# Side-chain changes in a minibinder against a DUF4180 protein

The starting design was a 63-residue minibinder that laid its first helix across a largely helical face of the target, a DUF4180 domain-containing protein from Bacillota.

Target: MDYQIISSNDKKYLEIISSTTPMRSESDALELVSLCGENDTDLVMIHYAALSEDFFELKTKVAGDILQKLMNYRIKAVAVIPDEIIQKGRFRELALEMNKGPHFRMVASREEAEAWLLQ

Starting design: KPSREDKIEFVKLMINAFSEFPDDASPEEEEKLLKLIRELYEKFEKGEVSVEEVEKKFKEVLQ

The binder's I8, V11, M14 and I15 covered a nonpolar patch formed by target M71, L94 and M98. The following loop met target R90, and helix 2 ran past target E93 and E97. Nothing here was measured; all structures and outcomes came from computational prediction.

1. M14L/F18N changed two helix 1 residues: M14 lay against target E97 and M98, while F18 covered target R90, E93, L94 and E97 and made a backbone hydrogen bond to R90. The calculation strongly disfavored the pair. No reliable pose emerged, so lost nonpolar packing is only a plausible explanation, and neither change can be blamed alone.

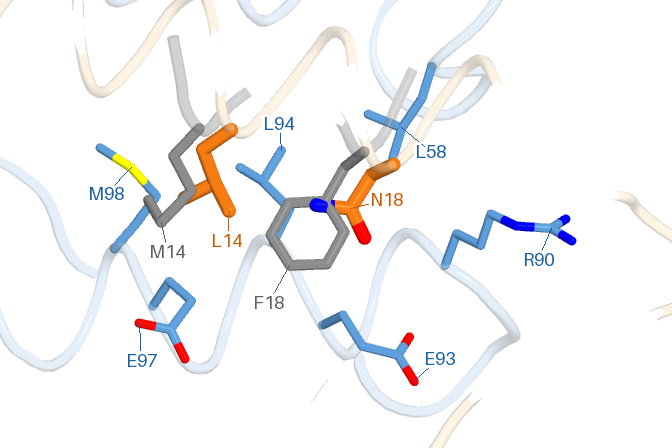
M14L/F18N, with old side chains in gray, new ones in orange, and target L58, R90, E93, L94, E97 and M98 in blue. Dashes in these pictures mark polar contacts in a single prediction; the text follows the consensus of the predictions, so the two can differ.

2. R4F replaced an arginine early in helix 1 that hydrogen-bonded to the backbone of target M71 and lay against the like-charged target R74. Predicted binding was essentially unchanged, and R4 stayed. The ring rested on target R74 and H103, perhaps trading a hydrogen bond for less repulsion.

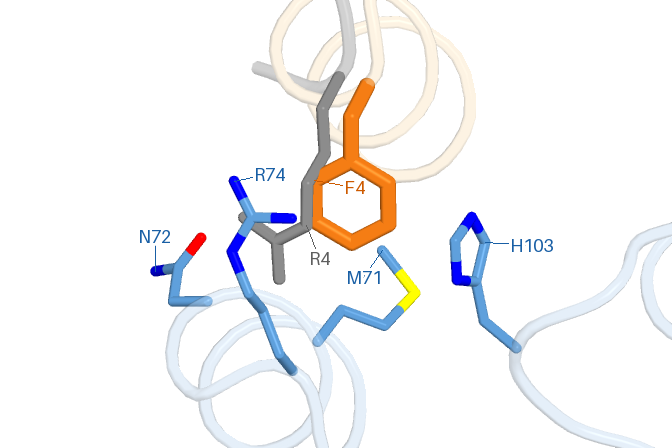
R4F beside target M71, N72, R74 and H103.

3. R4E/M14H reversed the charge beside target R74 and replaced the methionine on target E97 and M98. This candidate was a poorer predicted binder and was dropped. It could not be placed with confidence; histidine may have been too polar for its site, but the changes were not separated.

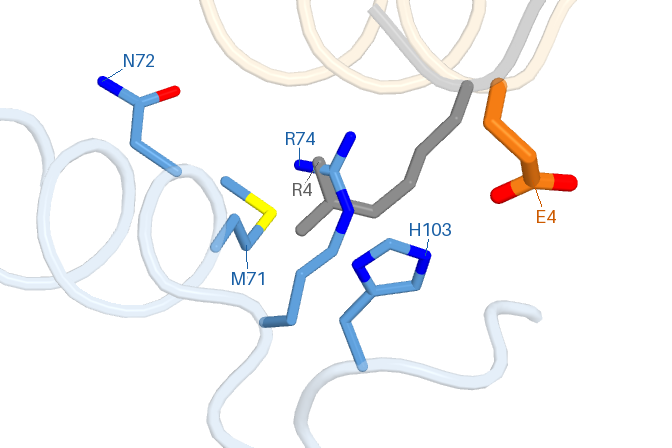
R4E with target M71, N72, R74 and H103.

4. F21L/I37Y altered loop residue F21, which held target R90 through packing and a backbone hydrogen bond, and I37 in helix 2, which touched target E97. The pair was disfavored by the calculation, leaving the starting sequence as the working design. The pose was too uncertain for contacts to explain why.

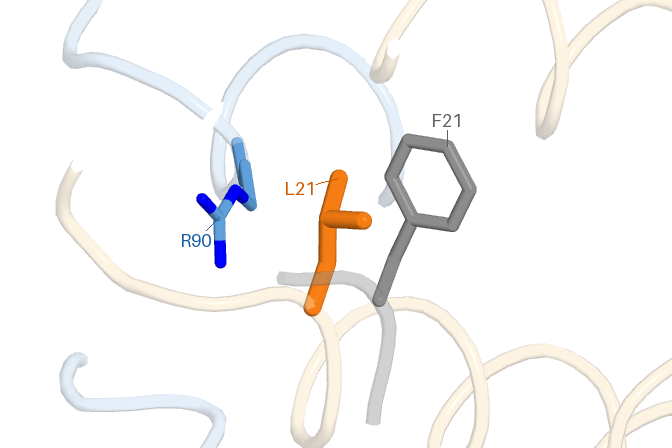
F21L next to target R90.

5. K12M changed a helix 1 lysine that leaned on target Q68. The result was a far better predicted binder and became the working design. M12 reached target G64 as well as Q68, and binder D23 gained a salt bridge to target K59. Glycine leaves room on a helix surface, and methionine probably filled it without the cost of burying a charge.

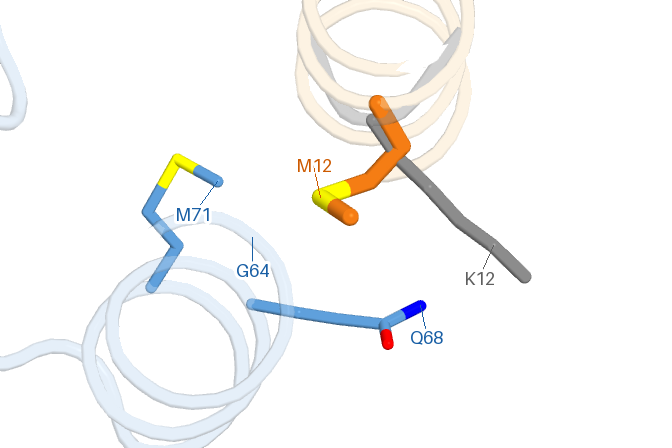
K12M against target G64, Q68 and M71.

6. R4Q put a neutral amide in place of the arginine that contacted target M71 and R74. The calculation had no real preference, so the change was not kept. Q4 only grazed target R74 and H103, while binder I15 shifted from target G64 to L67. The arginine's hydrogen bond apparently brought little net benefit.

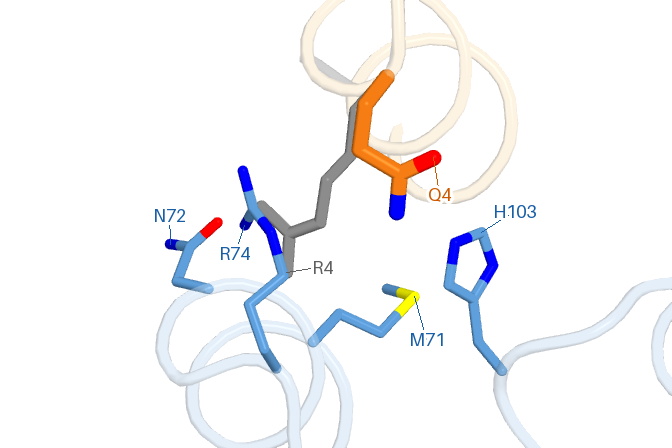
R4Q near target M71, R74 and H103.

7. E30D shortened the helix 2 acid that paired with target R90. This gave a poorer predicted binder, and E30 remained. The salt bridge survived and binder M14 gained contact with target M98, but binder F18 lost its backbone hydrogen bond to R90. The shorter acid may have drawn the arginine out of position.

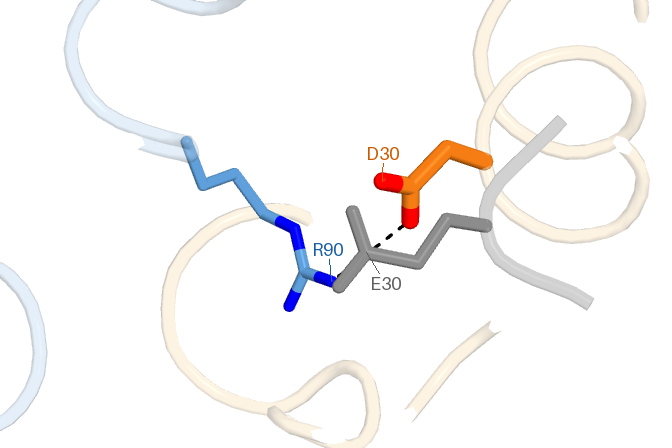
E30D and target R90.

8. K7L/L34V changed K7 in helix 1, which had no lasting target contact, and L34 in helix 2, which rested on target E93. The calculation favored the pair, and both entered the working design. L7 settled against target loop residues P102 and H103, while V34 still touched E93. Added packing on the loop is a possible reason, though neither change was tested alone.

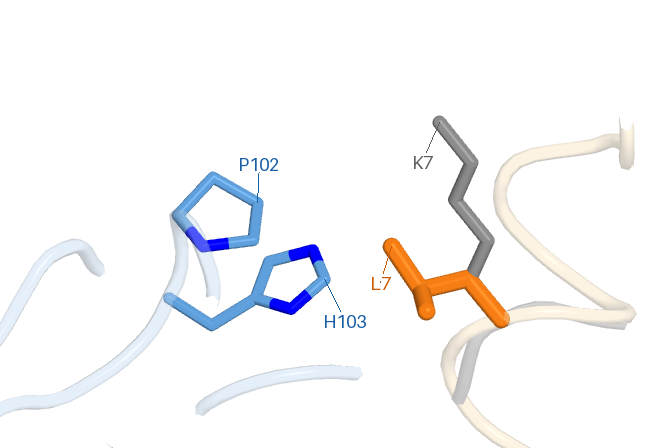
K7L beside target P102 and H103.

9. V11M/E20D changed two helix 1 residues, the valine over target M71 and M98 and the glutamate paired with target K61. This candidate was a better predicted binder and was carried forward. Both positions kept their partners. Binder Y41 gained a hydrogen bond to the backbone of target G101, although binder D23 approached the like-charged target E57 and binder I15 left target G64. Methionine may have filled the nonpolar patch more fully, but its share of the gain is unknown.

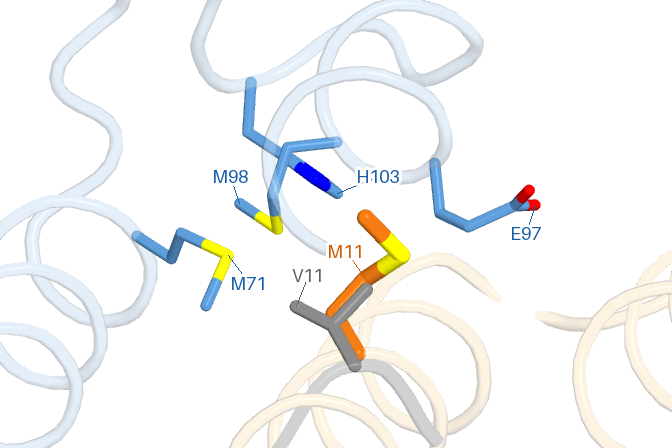
V11M among target M71, E97, M98 and H103.

10. M14Y/P22D replaced the methionine on target E97 and M98 and the loop proline whose backbone bonded to target R90. The pair was strongly disfavored by the calculation and discarded. Y14 additionally reached target L94, D22 kept the backbone bond, and new polar contacts joined binder R4 to target H103 and binder D23 to R90. However, binder M12 lost target M71, and binder I15 lost target L67 and M98. The bulky ring may have pried helix 1 away.

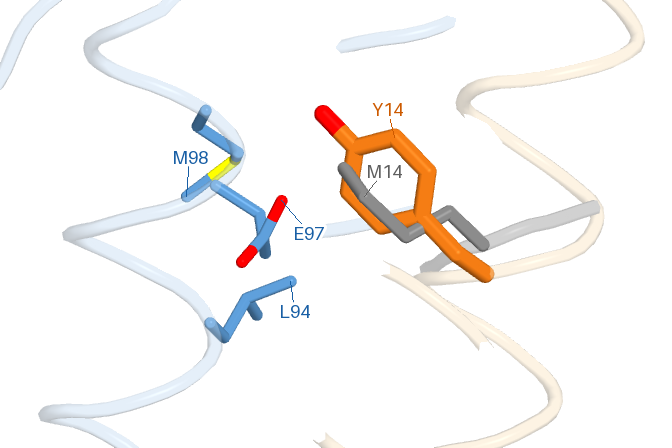
M14Y with target L94, E97 and M98.

11. I8V/F18L trimmed the helix 1 residues lying on target M71 and on target R90, E93, L94 and E97, respectively. Predicted binding held level, and the working design stood. V8 touched target M71 and H103; L18 retained E93, L94 and the backbone bond to R90. Binder M14 and I15 lost target M98, perhaps offset by M14 reaching L94.

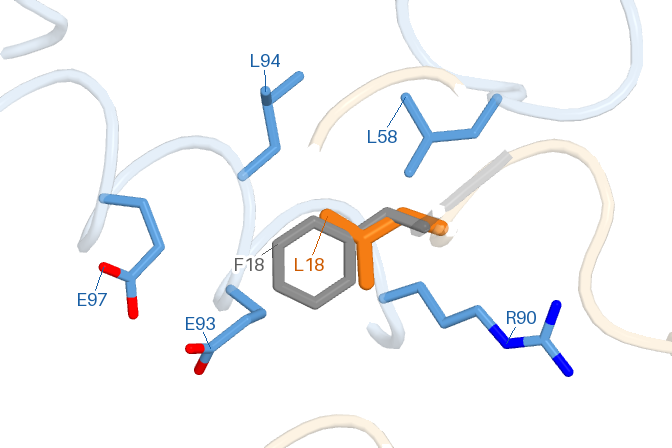
F18L among target L58, R90, E93, L94 and E97.

12. M14N put a short amide where methionine had lain against target E97 and M98. It made a far poorer predicted binder and was rejected. N14 had no persistent target contact, and binder Y41 left target E97 and moved its hydrogen bond from the target backbone at G101 to K100. This isolated change suggests that position 14 needs nonpolar reach, consistent with the earlier losses whenever M14 was replaced.

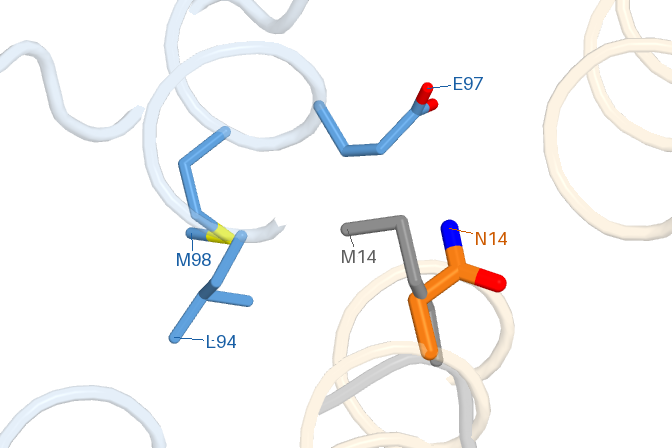
M14N beside target L94, E97 and M98.

13. L7S/P22Y changed the leucine on target P102 and H103 and the proline bonded through its backbone to target R90. The calculation was indifferent, and neither was adopted. S7 hydrogen-bonded to H103 and Y22 preserved the backbone bond, though binder M11 lost target M98. A polar contact may have substituted for leucine's packing.

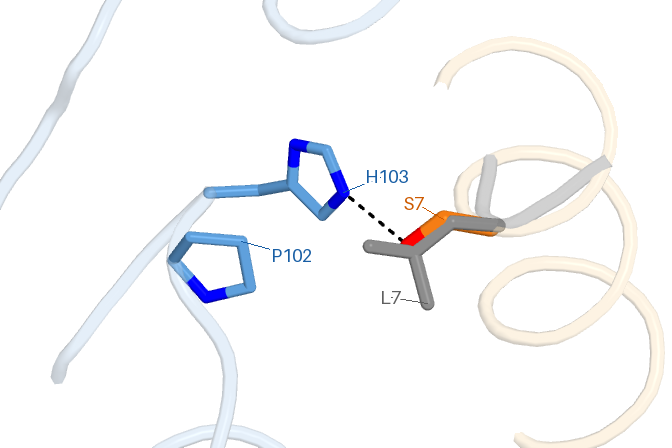
L7S next to target P102 and H103.

14. F18L, now alone, removed the ring spanning target R90, E93, L94 and E97. The candidate was a comparable predicted binder, and F18 stayed. Leucine again held E93, L94 and the backbone bond to R90, with the same shifts at binder M14 and I15. Nonpolar bulk appeared sufficient here without aromaticity.

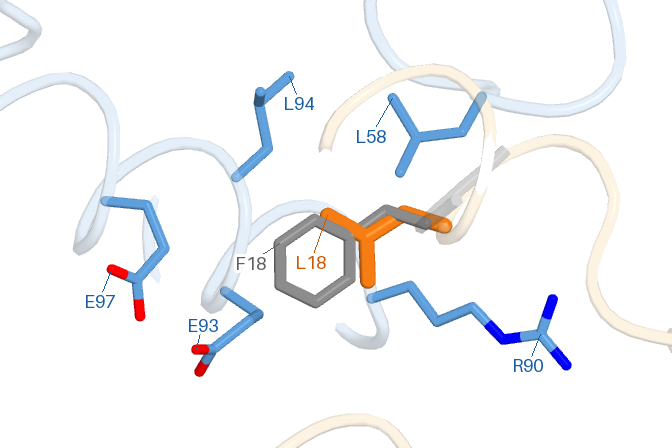
F18L with target L58, R90, E93, L94 and E97.

15. I8V by itself took a methyl group from the side chain on target M71. The prediction hardly moved, so I8 was retained. Valine kept M71 and also touched target H103, suggesting that either branched side chain could cover this spot.

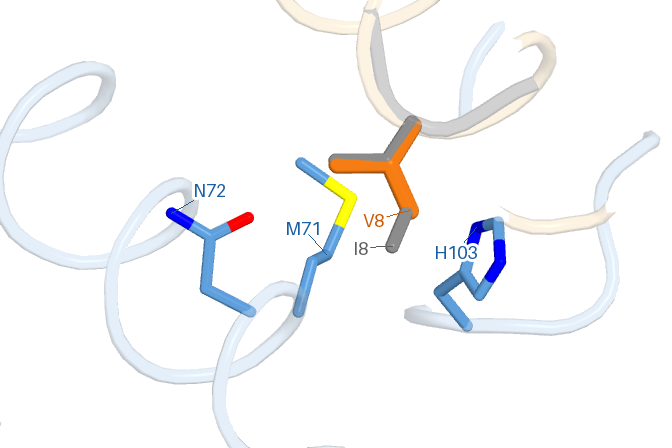
I8V near target M71, N72 and H103.

16. Y41H replaced the helix 2 tyrosine that lay on target E97 and K100 and bonded to the backbone of target G101. It was neither favored nor disfavored by the calculation and was left out. Histidine kept the packing and hydrogen-bonded to E97 instead, probably an even exchange.

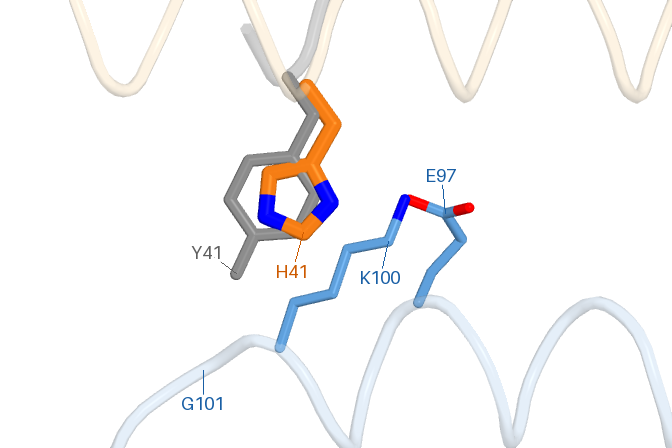
Y41H beside target E97, K100 and G101.

17. Y41R put a positive charge in place of the same tyrosine over target E97, K100 and G101. Predicted binding was again similar, and Y41 remained. Arginine formed a salt bridge with E97 and bonded to its backbone, which may have balanced the lost ring packing and the separation of binder M14 from target M98.

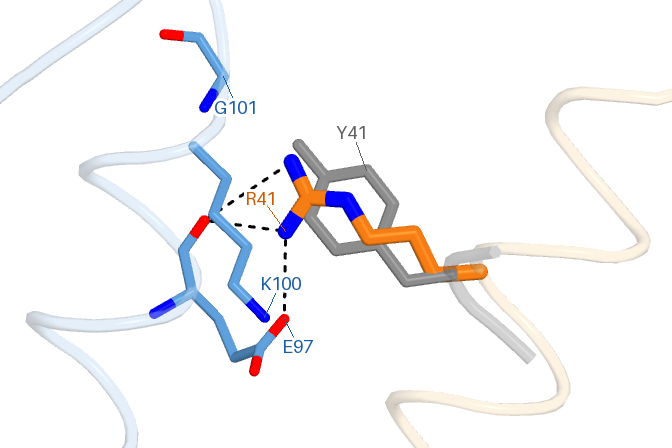
Y41R with target E97, K100 and G101.

The best design overall was candidate 9, which carried K7L/V11M/K12M/E20D/L34V. It was a far better predicted binder than the start, with a confidently modelled interface.

Final design: KPSREDLIEFMMLMINAFSDFPDDASPEEEEKLVKLIRELYEKFEKGEVSVEEVEKKFKEVLQ

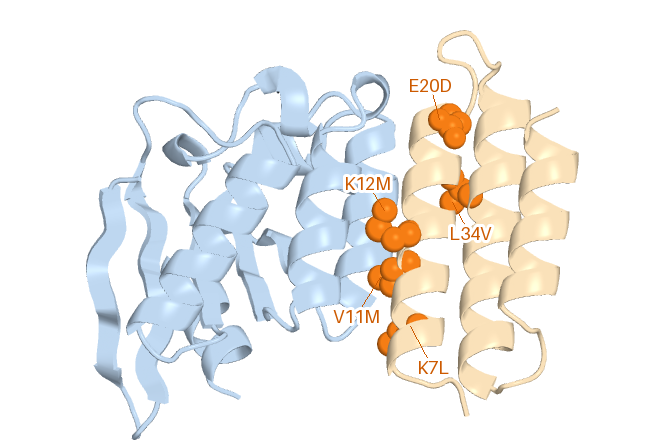
The final complex, with the target pale blue, the binder pale orange and side chains that differ from the start as orange spheres.

Against this target, the predictions favor a nonpolar face on helix 1, with binder M11, M12, M14 and I15 covering target G64, L67, M71, L94 and M98. Methionine in place of lysine at 12 gave the clearest gain. Methionine is also preferred at 14, where asparagine alone was very costly and leucine, histidine and tyrosine each appeared in a disfavored pair.

Around target R90, the predictions favor backbone hydrogen bonds from binder positions 18, 21 and 22, with phenylalanine or leucine at 18 and glutamate at 30. The modelled rim pairs binder acids with target K59, K61 and R74, and binder R38 with target E93 and E97. Binder positions 4, 7, 8 and 41 allow some variety. The predictions argue against shortening the acid at 30, placing a small polar residue at 14, or gaining polar contacts at the expense of the central packing.